This site on a tautomerase from Rhodanobacteraceae posed an awkward chemical problem: it was a short run of helix and loop, rich in charged and polar groups, with only a little hydrophobic surface. Water solvates such groups well, so an antibody that covers them has to make up for the interactions it displaces. All structures and binding changes described here were computed, not measured at the bench.

Target sequence: MPIISVQMLSGRTPAQKSSFIKQVADIAVQTLEVPERAVTIVLTEISADDWGVGGRTMAEIRATSPEPTSA

Starting antibody Fv: VH: QVQLQQPGAELVQPGTSVRLSCKASGYTFTTYWMHWVKQRPGQGLEWIGEILPKSGKANYNEKFKTKATLTVDKSSSTAYMQLSSLTSEDSAVYYCTRERRLSSSDDYWGQGTLVTVSA VL: DIQMTQSPASLSASVGETVTITCRASGNIGNKLAWYQQKQGKSPQLLVYNADNLADGVPSRFSGSESGTQYSLKINSLQPEDFGSYYCQHLGPDTITFGSGTKLELK

Modelled complex:
Amino acid sequence: MPIISVQMLSGRTPAQKSSFIKQVADIAVQTLEVPERAVTIVLTEISADDWGVGGRTMAEIRATSPEPTSA
Amino acid sequence: QVQLQQPGAELVQPGTSVRLSCKASGYTFTTYWMHWVKQRPGQGLEWIGEILPKSGKANYNEKFKTKATLTVDKSSSTAYMQLSSLTSEDSAVYYCTRERRLSSSDDYWGQGTLVTVSA
Amino acid sequence: DIQMTQSPASLSASVGETVTITCRASGNIGNKLAWYQQKQGKSPQLLVYNADNLADGVPSRFSGSESGTQYSLKINSLQPEDFGSYYCQHLGPDTITFGSGTKLELK
């Protein structure tokens, strides 16, 4: 019974997450040869305030960037 | 459209084997598990097992592990179930049904094959 | 394996009555439960999936519900086409289990 855990920055729509879950489940069925009912997919959305890279939060990194952010 | 075609009936003798067919059309046969279900006359439904056509991998209800053998022919999009050592207990309608995805109300069943094991 | 205890085994009712059929799971199954209707001589047809979602085309007089390990199918205002057999189904990770069935007959 595979569990597929994905950690991602928040900001995806419910439709994007639903499509991702459906397509990843299809891949698991085909490549791991399990019924869909046996596949668990957990998406964990993480705030930019809780996502640290190189000692800085992603919110801090985005605040100093000249490029627009999706927040 | 999705269709699962089964022969209507099979008359067989005790102690022999029979191979039931389920021809699929209208979807990608290899990517959905195919299930088999038994129903004795006037009785309930029993899950026999499932097969993934891409690999031929099968999972069985323990009760049917020595009675039933599931196979597929990918080139004809046909699933098969062989029942061995037939007895009167095997007289039943046997359905094939495609794996239903849990987020969907899609529901596809064959019309069933009535197997009669003659005395 | 999870066992599904379905009750009643048979039920007589009149057109216009409201009936409830139950399945009790021997352990926690969450929403991994479906309800099927089977008319005599026909294949089973899905009524409810994920415990309480009506399948497409199923009349709103049907509803599914859950409380703990007990699952119910309610049919409000029975119609002549509702008589037949009803089965719950658990969609387990390894196995699939049907309830023993309920035969709903015209009184």

Antibody residues carry H: for the heavy chain or L: for the light chain, and target residues have no prefix. Numbering is sequential along each chain.

## Variant 1: H:Leu52Ile

H:Leu52Ile, in CDR-H2, made predicted binding weaker than in the starting design. The leucine had rested against the target's Glu33, but the isoleucine variant could not be placed reliably, leaving no new contacts to compare. Isoleucine branches closer to the backbone, so one possibility is that the same bulk in a different shape fitted less well. The start remained the running best.

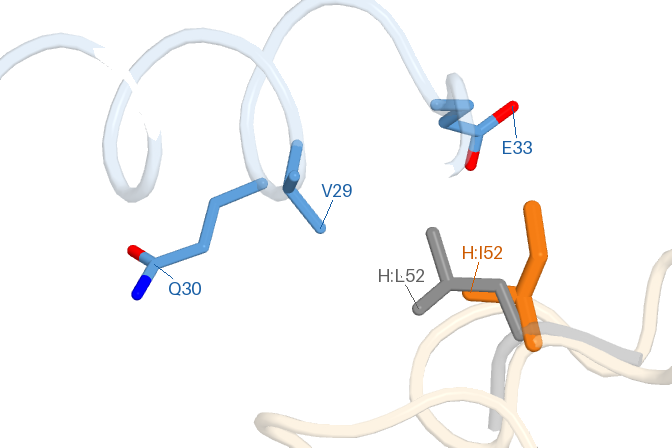
H:Leu52Ile near Val29, Gln30 and Glu33, with the old side chain in gray, the new one in orange and the target's residues in blue. In every panel, a dashed line is a polar contact in that particular model; the text goes by what most predictions agree on, which may be fewer bonds.

## Variant 2: H:Arg101Asn

H:Arg101Asn, in CDR-H3, scored below the running best and was dropped. Arginine had formed a salt bridge with Asp26 and lain against Glu36, whereas asparagine only grazed Glu36. Elsewhere, H:Glu99 gained a salt bridge with Arg37 but lost its hydrogen bond to the Glu36 backbone. The contact of H:Thr31 with Gln30 and the backbone hydrogen bond from L:Asp94 to Arg37 also disappeared. Asparagine was probably too short to span the distance to Asp26.

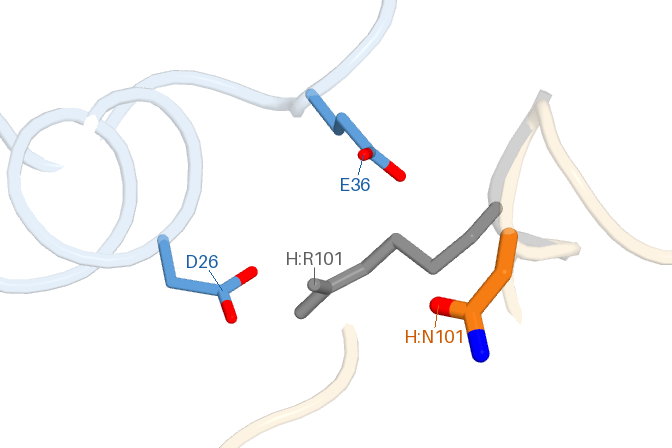
H:Arg101Asn with the target's Asp26 and Glu36.

## Variant 3: L:Pro93Ser

With L:Pro93Ser, in CDR-L3, predicted binding was essentially unchanged. Proline had touched Met1, and serine kept that contact while adding one with Ala38. The extra contact brought no evident benefit, and the proline ring appeared dispensable. The running best retained proline.

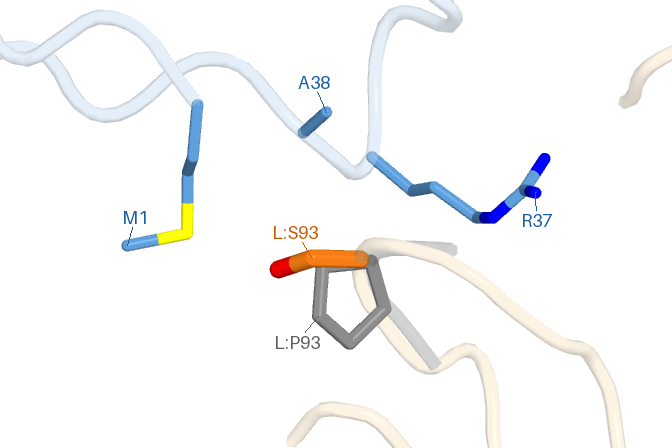
L:Pro93Ser beside the target's Met1, Arg37 and Ala38.

## Variant 4: H:Leu52Phe

H:Leu52Phe made predicted binding stronger, and this variant became the running best. Where leucine had met only Glu33, phenylalanine lay against Val29, Gln30 and Glu33. Nearby, H:Ser55 gained a hydrogen bond to Glu33.

The broad ring probably helped by covering the valine along with the methylene groups of its polar neighbours, which offer useful nonpolar surface even on a charged site. Taken with the isoleucine result, this suggested that reach and shape mattered more here than hydrophobicity alone.

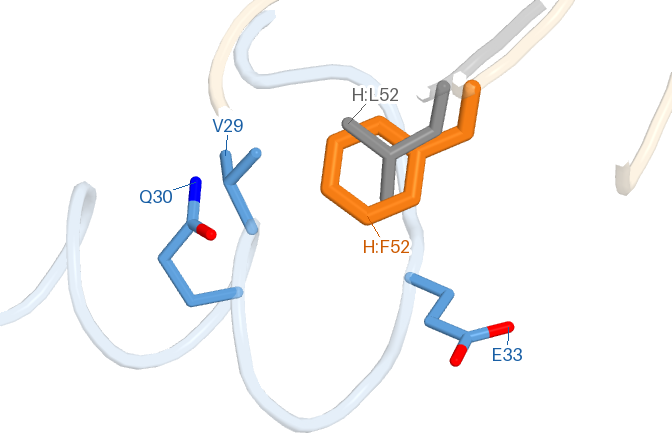
H:Leu52Phe with the target's Val29, Gln30 and Glu33.

## Variant 5: H:Glu50Gly

H:Glu50Gly, in CDR-H2, scored far below the running best and was discarded. Glutamate had formed a salt bridge with Arg37, and with glycine there was no trustworthy model of the complex. Removing the arginine's charge partner was the likeliest cause, although glycine's added flexibility could also have unsettled the local structure.

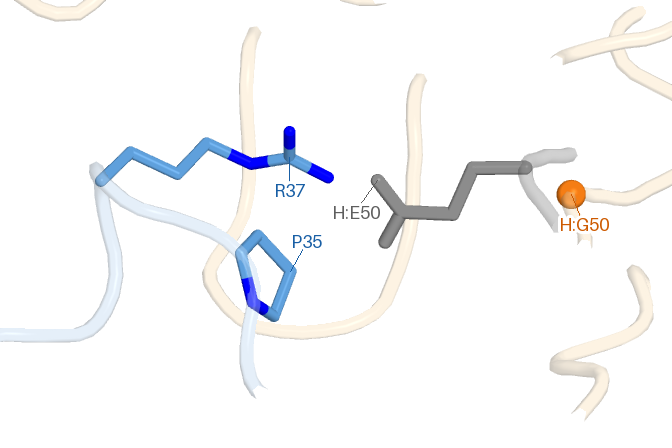
H:Glu50Gly near the target's Pro35 and Arg37.

## Variant 6: H:Arg101Tyr

H:Arg101Tyr scored above the running best and was carried forward, giving H:Leu52Phe + H:Arg101Tyr. Tyrosine replaced the salt bridge to Asp26 with a hydrogen bond and preserved the packing against Glu36.

A positive charge was evidently not required. Arginine and tyrosine can both extend past one residue to offer a hydrogen bond donor to another, which the shorter asparagine had failed to do. Tyrosine's advantage may have come from being more rigid and less costly to remove from water.

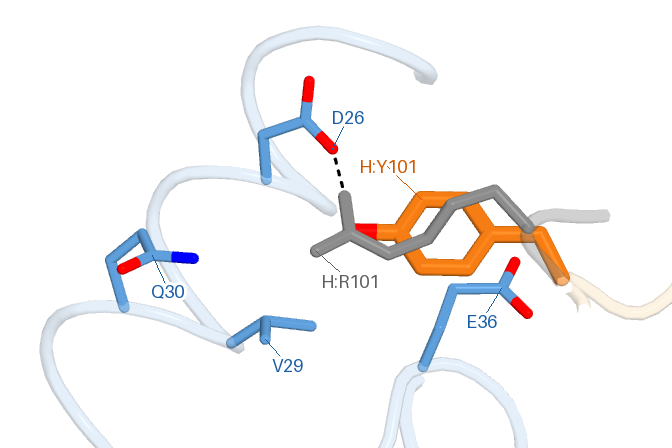
H:Arg101Tyr among the target's Asp26, Val29, Gln30 and Glu36.

## Variant 7: H:Ser55Tyr

Predicted binding was weaker with H:Ser55Tyr, in CDR-H2, so serine stayed. Its small hydroxyl-bearing side chain had been hydrogen-bonded to Glu33. Tyrosine instead leaned on Glu33 and bonded to the Gln30 backbone, while H:Phe52 lost its own contact with Glu33. The new ring seemed to compete with its neighbour for the same patch, giving up more than it added.

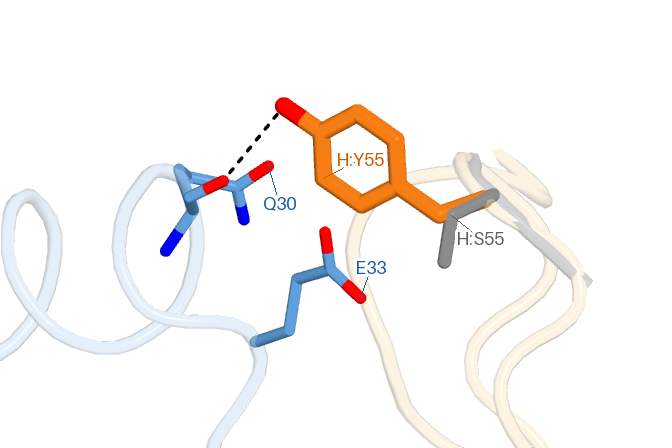
H:Ser55Tyr with the target's Gln30 and Glu33.

## Variant 8: H:Leu102Ala

H:Leu102Ala, in CDR-H3, scored below the running best and was not kept. Alanine maintained the backbone hydrogen bond to Glu36 but lost leucine's packing against Arg37. A new contact between H:Glu50 and Pro35 apparently did not compensate. This suggested that the leucine side chain made its own contribution, perhaps by covering part of the long arginine.

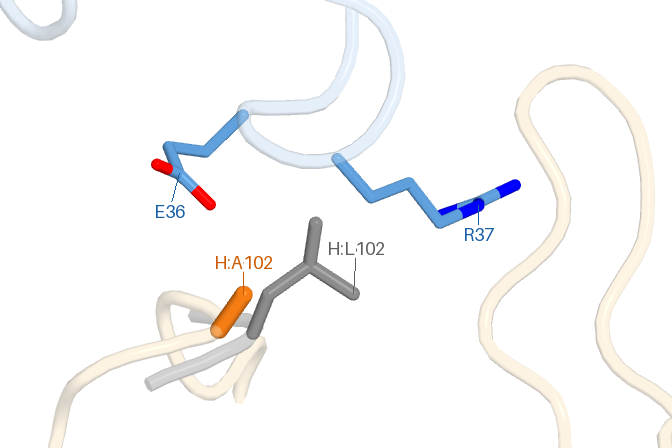
H:Leu102Ala beside the target's Glu36 and Arg37.

## Variant 9: H:Leu102Tyr

H:Leu102Tyr made predicted binding much weaker, and leucine again stayed. As with alanine, the backbone hydrogen bond to Glu36 survived and the packing against Arg37 was lost; this time H:Glu99 picked up a contact with Pro35. Since a smaller and a larger residue both lost the arginine contact, the position appeared to favor leucine's size and shape. The contacts did not explain why tyrosine cost more than alanine.

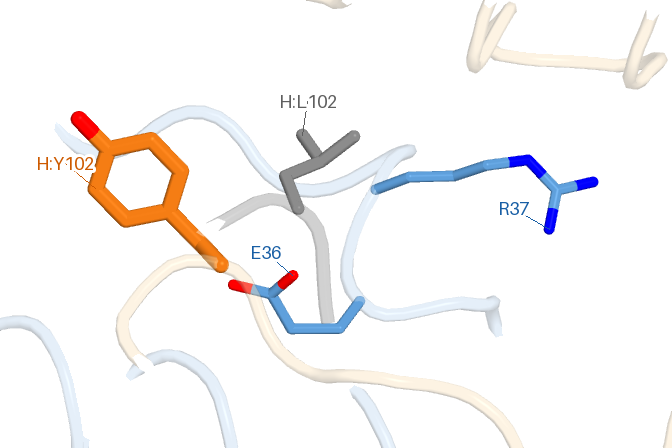
H:Leu102Tyr beside the target's Glu36 and Arg37.

## Variant 10: L:Asp94Gln

L:Asp94Gln, in CDR-L3, scored about level with the running best and was not adopted. Both residues hydrogen-bonded to Arg37 through their backbone, which probably explained why losing the negative charge mattered so little. An aspartate near an arginine is easily mistaken for a salt bridge, so it pays to check which atoms make the contact.

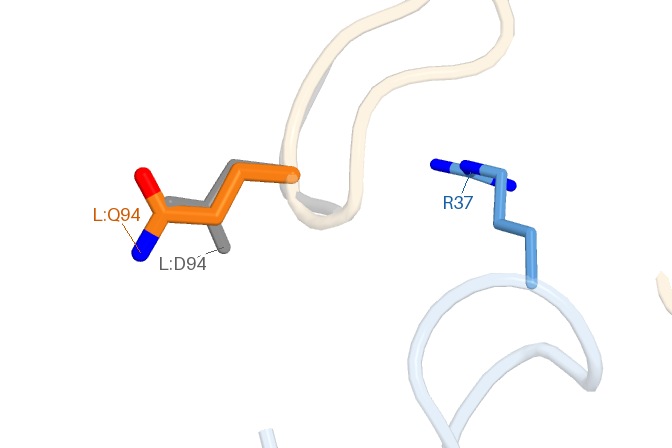
L:Asp94Gln with the target's Arg37.

## Variant 11: H:Lys57Pro

Predicted binding was stronger with H:Lys57Pro, in CDR-H2, and the running best became H:Leu52Phe + H:Lys57Pro + H:Arg101Tyr. Lysine had hydrogen-bonded to the Glu33 backbone, whereas proline simply sat against that residue. Other parts of the loop also engaged Glu33: H:Lys54 gained a packing contact, and H:Ser55 added a hydrogen bond from its backbone.

Proline restricts backbone rotation, so it may have favored a loop shape that cradled the glutamate. On that reading, a better fit across the loop outweighed the lost hydrogen bond.

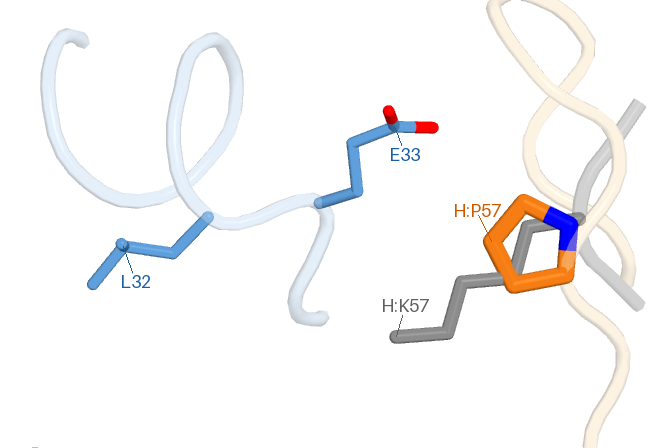
H:Lys57Pro near the target's Leu32 and Glu33.

## Variant 12: L:Gly92Ala

L:Gly92Ala, in CDR-L3, left predicted binding about where it was, and glycine was retained. The backbone hydrogen bond from this position to Arg37 persisted. Around it, L:Pro93 gained a backbone hydrogen bond to Arg37 and a contact with Ala38, while L:Lys32 and L:Asp94 lost their hydrogen bonds to Arg37. The added methyl group seemed to reshuffle the light chain's contacts with little net effect.

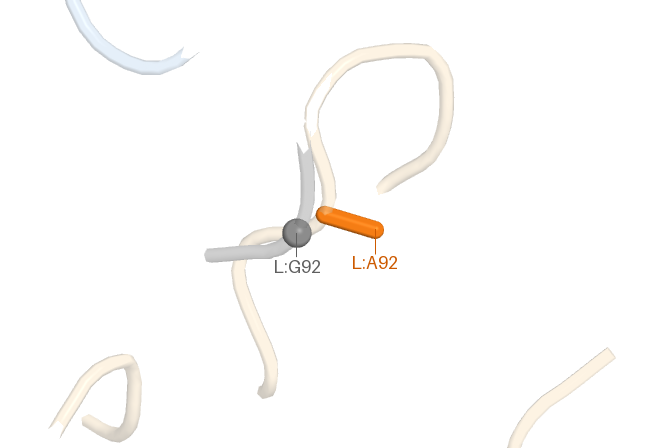
L:Gly92Ala, with no target residue near enough to be drawn.

## Variant 13: H:Trp33Ser

H:Trp33Ser, in CDR-H1, scored far below the running best and was discarded. Tryptophan had covered Glu33, Val34 and Pro35 and hydrogen-bonded to the Val34 backbone, but serine made no consistent contact with the target. H:Phe52 now met Val34 and Pro35 at the expense of Val29, H:Glu99 touched Pro35, and H:Thr31 lost its hold on Gln30.

The indole probably suited this loop because it combined a wide nonpolar face with a donor for an exposed backbone carbonyl. The rearranged neighbours apparently could not replace that combination.

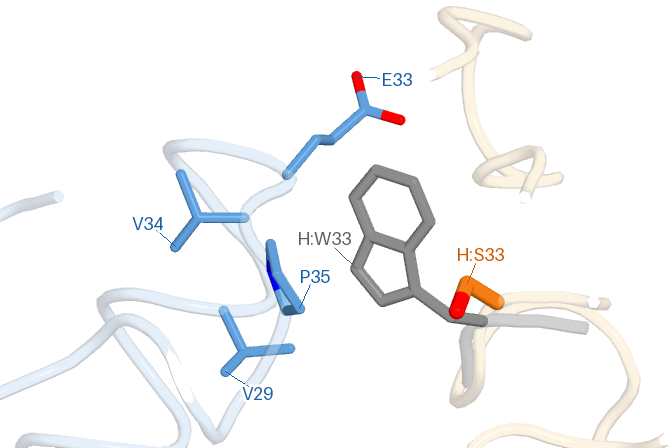
H:Trp33Ser with the target's Val29, Glu33, Val34 and Pro35.

## Variant 14: H:Thr31Phe

H:Thr31Phe, in CDR-H1, made no appreciable difference to predicted binding, so threonine remained. It had both touched Gln30 and bonded to it through its backbone. Phenylalanine kept only the packing, while neighbouring H:Thr30 supplied a backbone hydrogen bond to Gln30. That looked like an even exchange, and the larger ring reached no additional target residue.

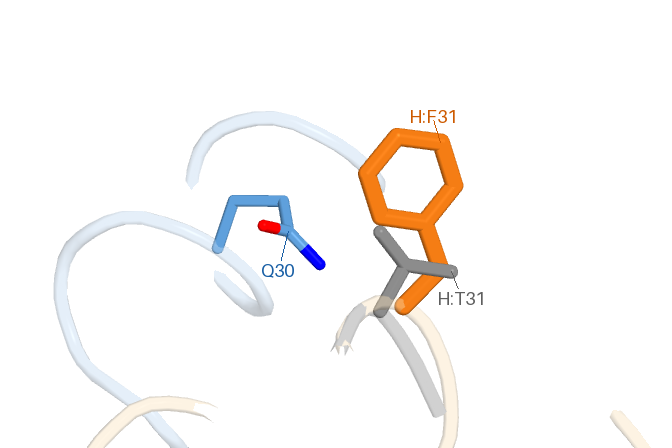
H:Thr31Phe beside the target's Gln30.

## Variant 15: H:Ser55Asp

With H:Ser55Asp, predicted binding was much weaker, and the running best stood. Serine had bonded to Glu33 through both its backbone and its hydroxyl. Aspartate kept the backbone bond and pressed against Glu33, but replaced the hydroxyl donor with a negative charge close to the target's carboxylate. Both replacements tried here lost the side-chain hydrogen bond to Glu33, and charge repulsion plausibly made aspartate the more damaging one.

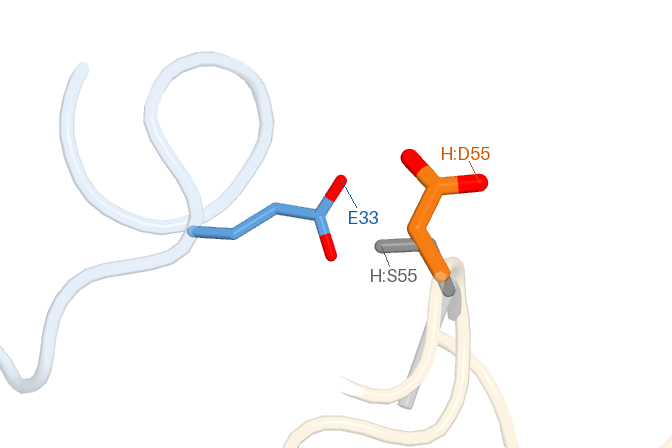
H:Ser55Asp with the target's Glu33.

## The final design and what the target favored

The best design overall was H:Leu52Phe + H:Lys57Pro + H:Arg101Tyr. Its predicted binding was much stronger than that of the start, although confidence in the modelled interface was only moderate.

Final sequence: VH: QVQLQQPGAELVQPGTSVRLSCKASGYTFTTYWMHWVKQRPGQGLEWIGEIFPKSGPANYNEKFKTKATLTVDKSSSTAYMQLSSLTSEDSAVYYCTRERYLSSSDDYWGQGTLVTVSA VL: DIQMTQSPASLSASVGETVTITCRASGNIGNKLAWYQQKQGKSPQLLVYNADNLADGVPSRFSGSESGTQYSLKINSLQPEDFGSYYCQHLGPDTITFGSGTKLELK

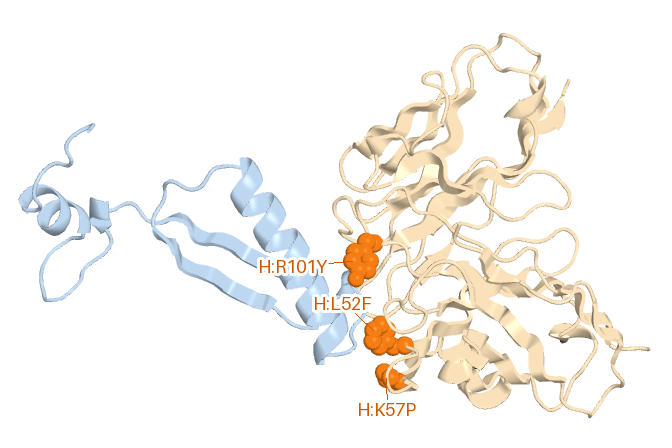
The whole final complex, with the target in pale blue, the binder in pale orange and the side chains that differ from the start as orange spheres.

The predictions favored aromatic side chains where they could span several target residues: tryptophan at H:33 across Glu33 to Pro35, phenylalanine at H:52 against Val29 and Glu33, and tyrosine at H:101 lying along Glu36 to reach Asp26. Around Glu33, they favored a small neutral donor, serine, at H:55 and proline at H:57. Arg37 was best served by an acidic partner at H:50 and the medium-sized aliphatic leucine at H:102. Positions H:31 and L:92 to L:94, where many contacts ran through the backbone, tolerated the edits tried but gained nothing from them.

The changes to avoid, by the same predictions, were stripping the side chain from H:Trp33 or H:Glu50, shortening H:101, putting isoleucine at H:52, making H:102 much smaller or larger, and placing a bulky ring or a negative charge at H:55.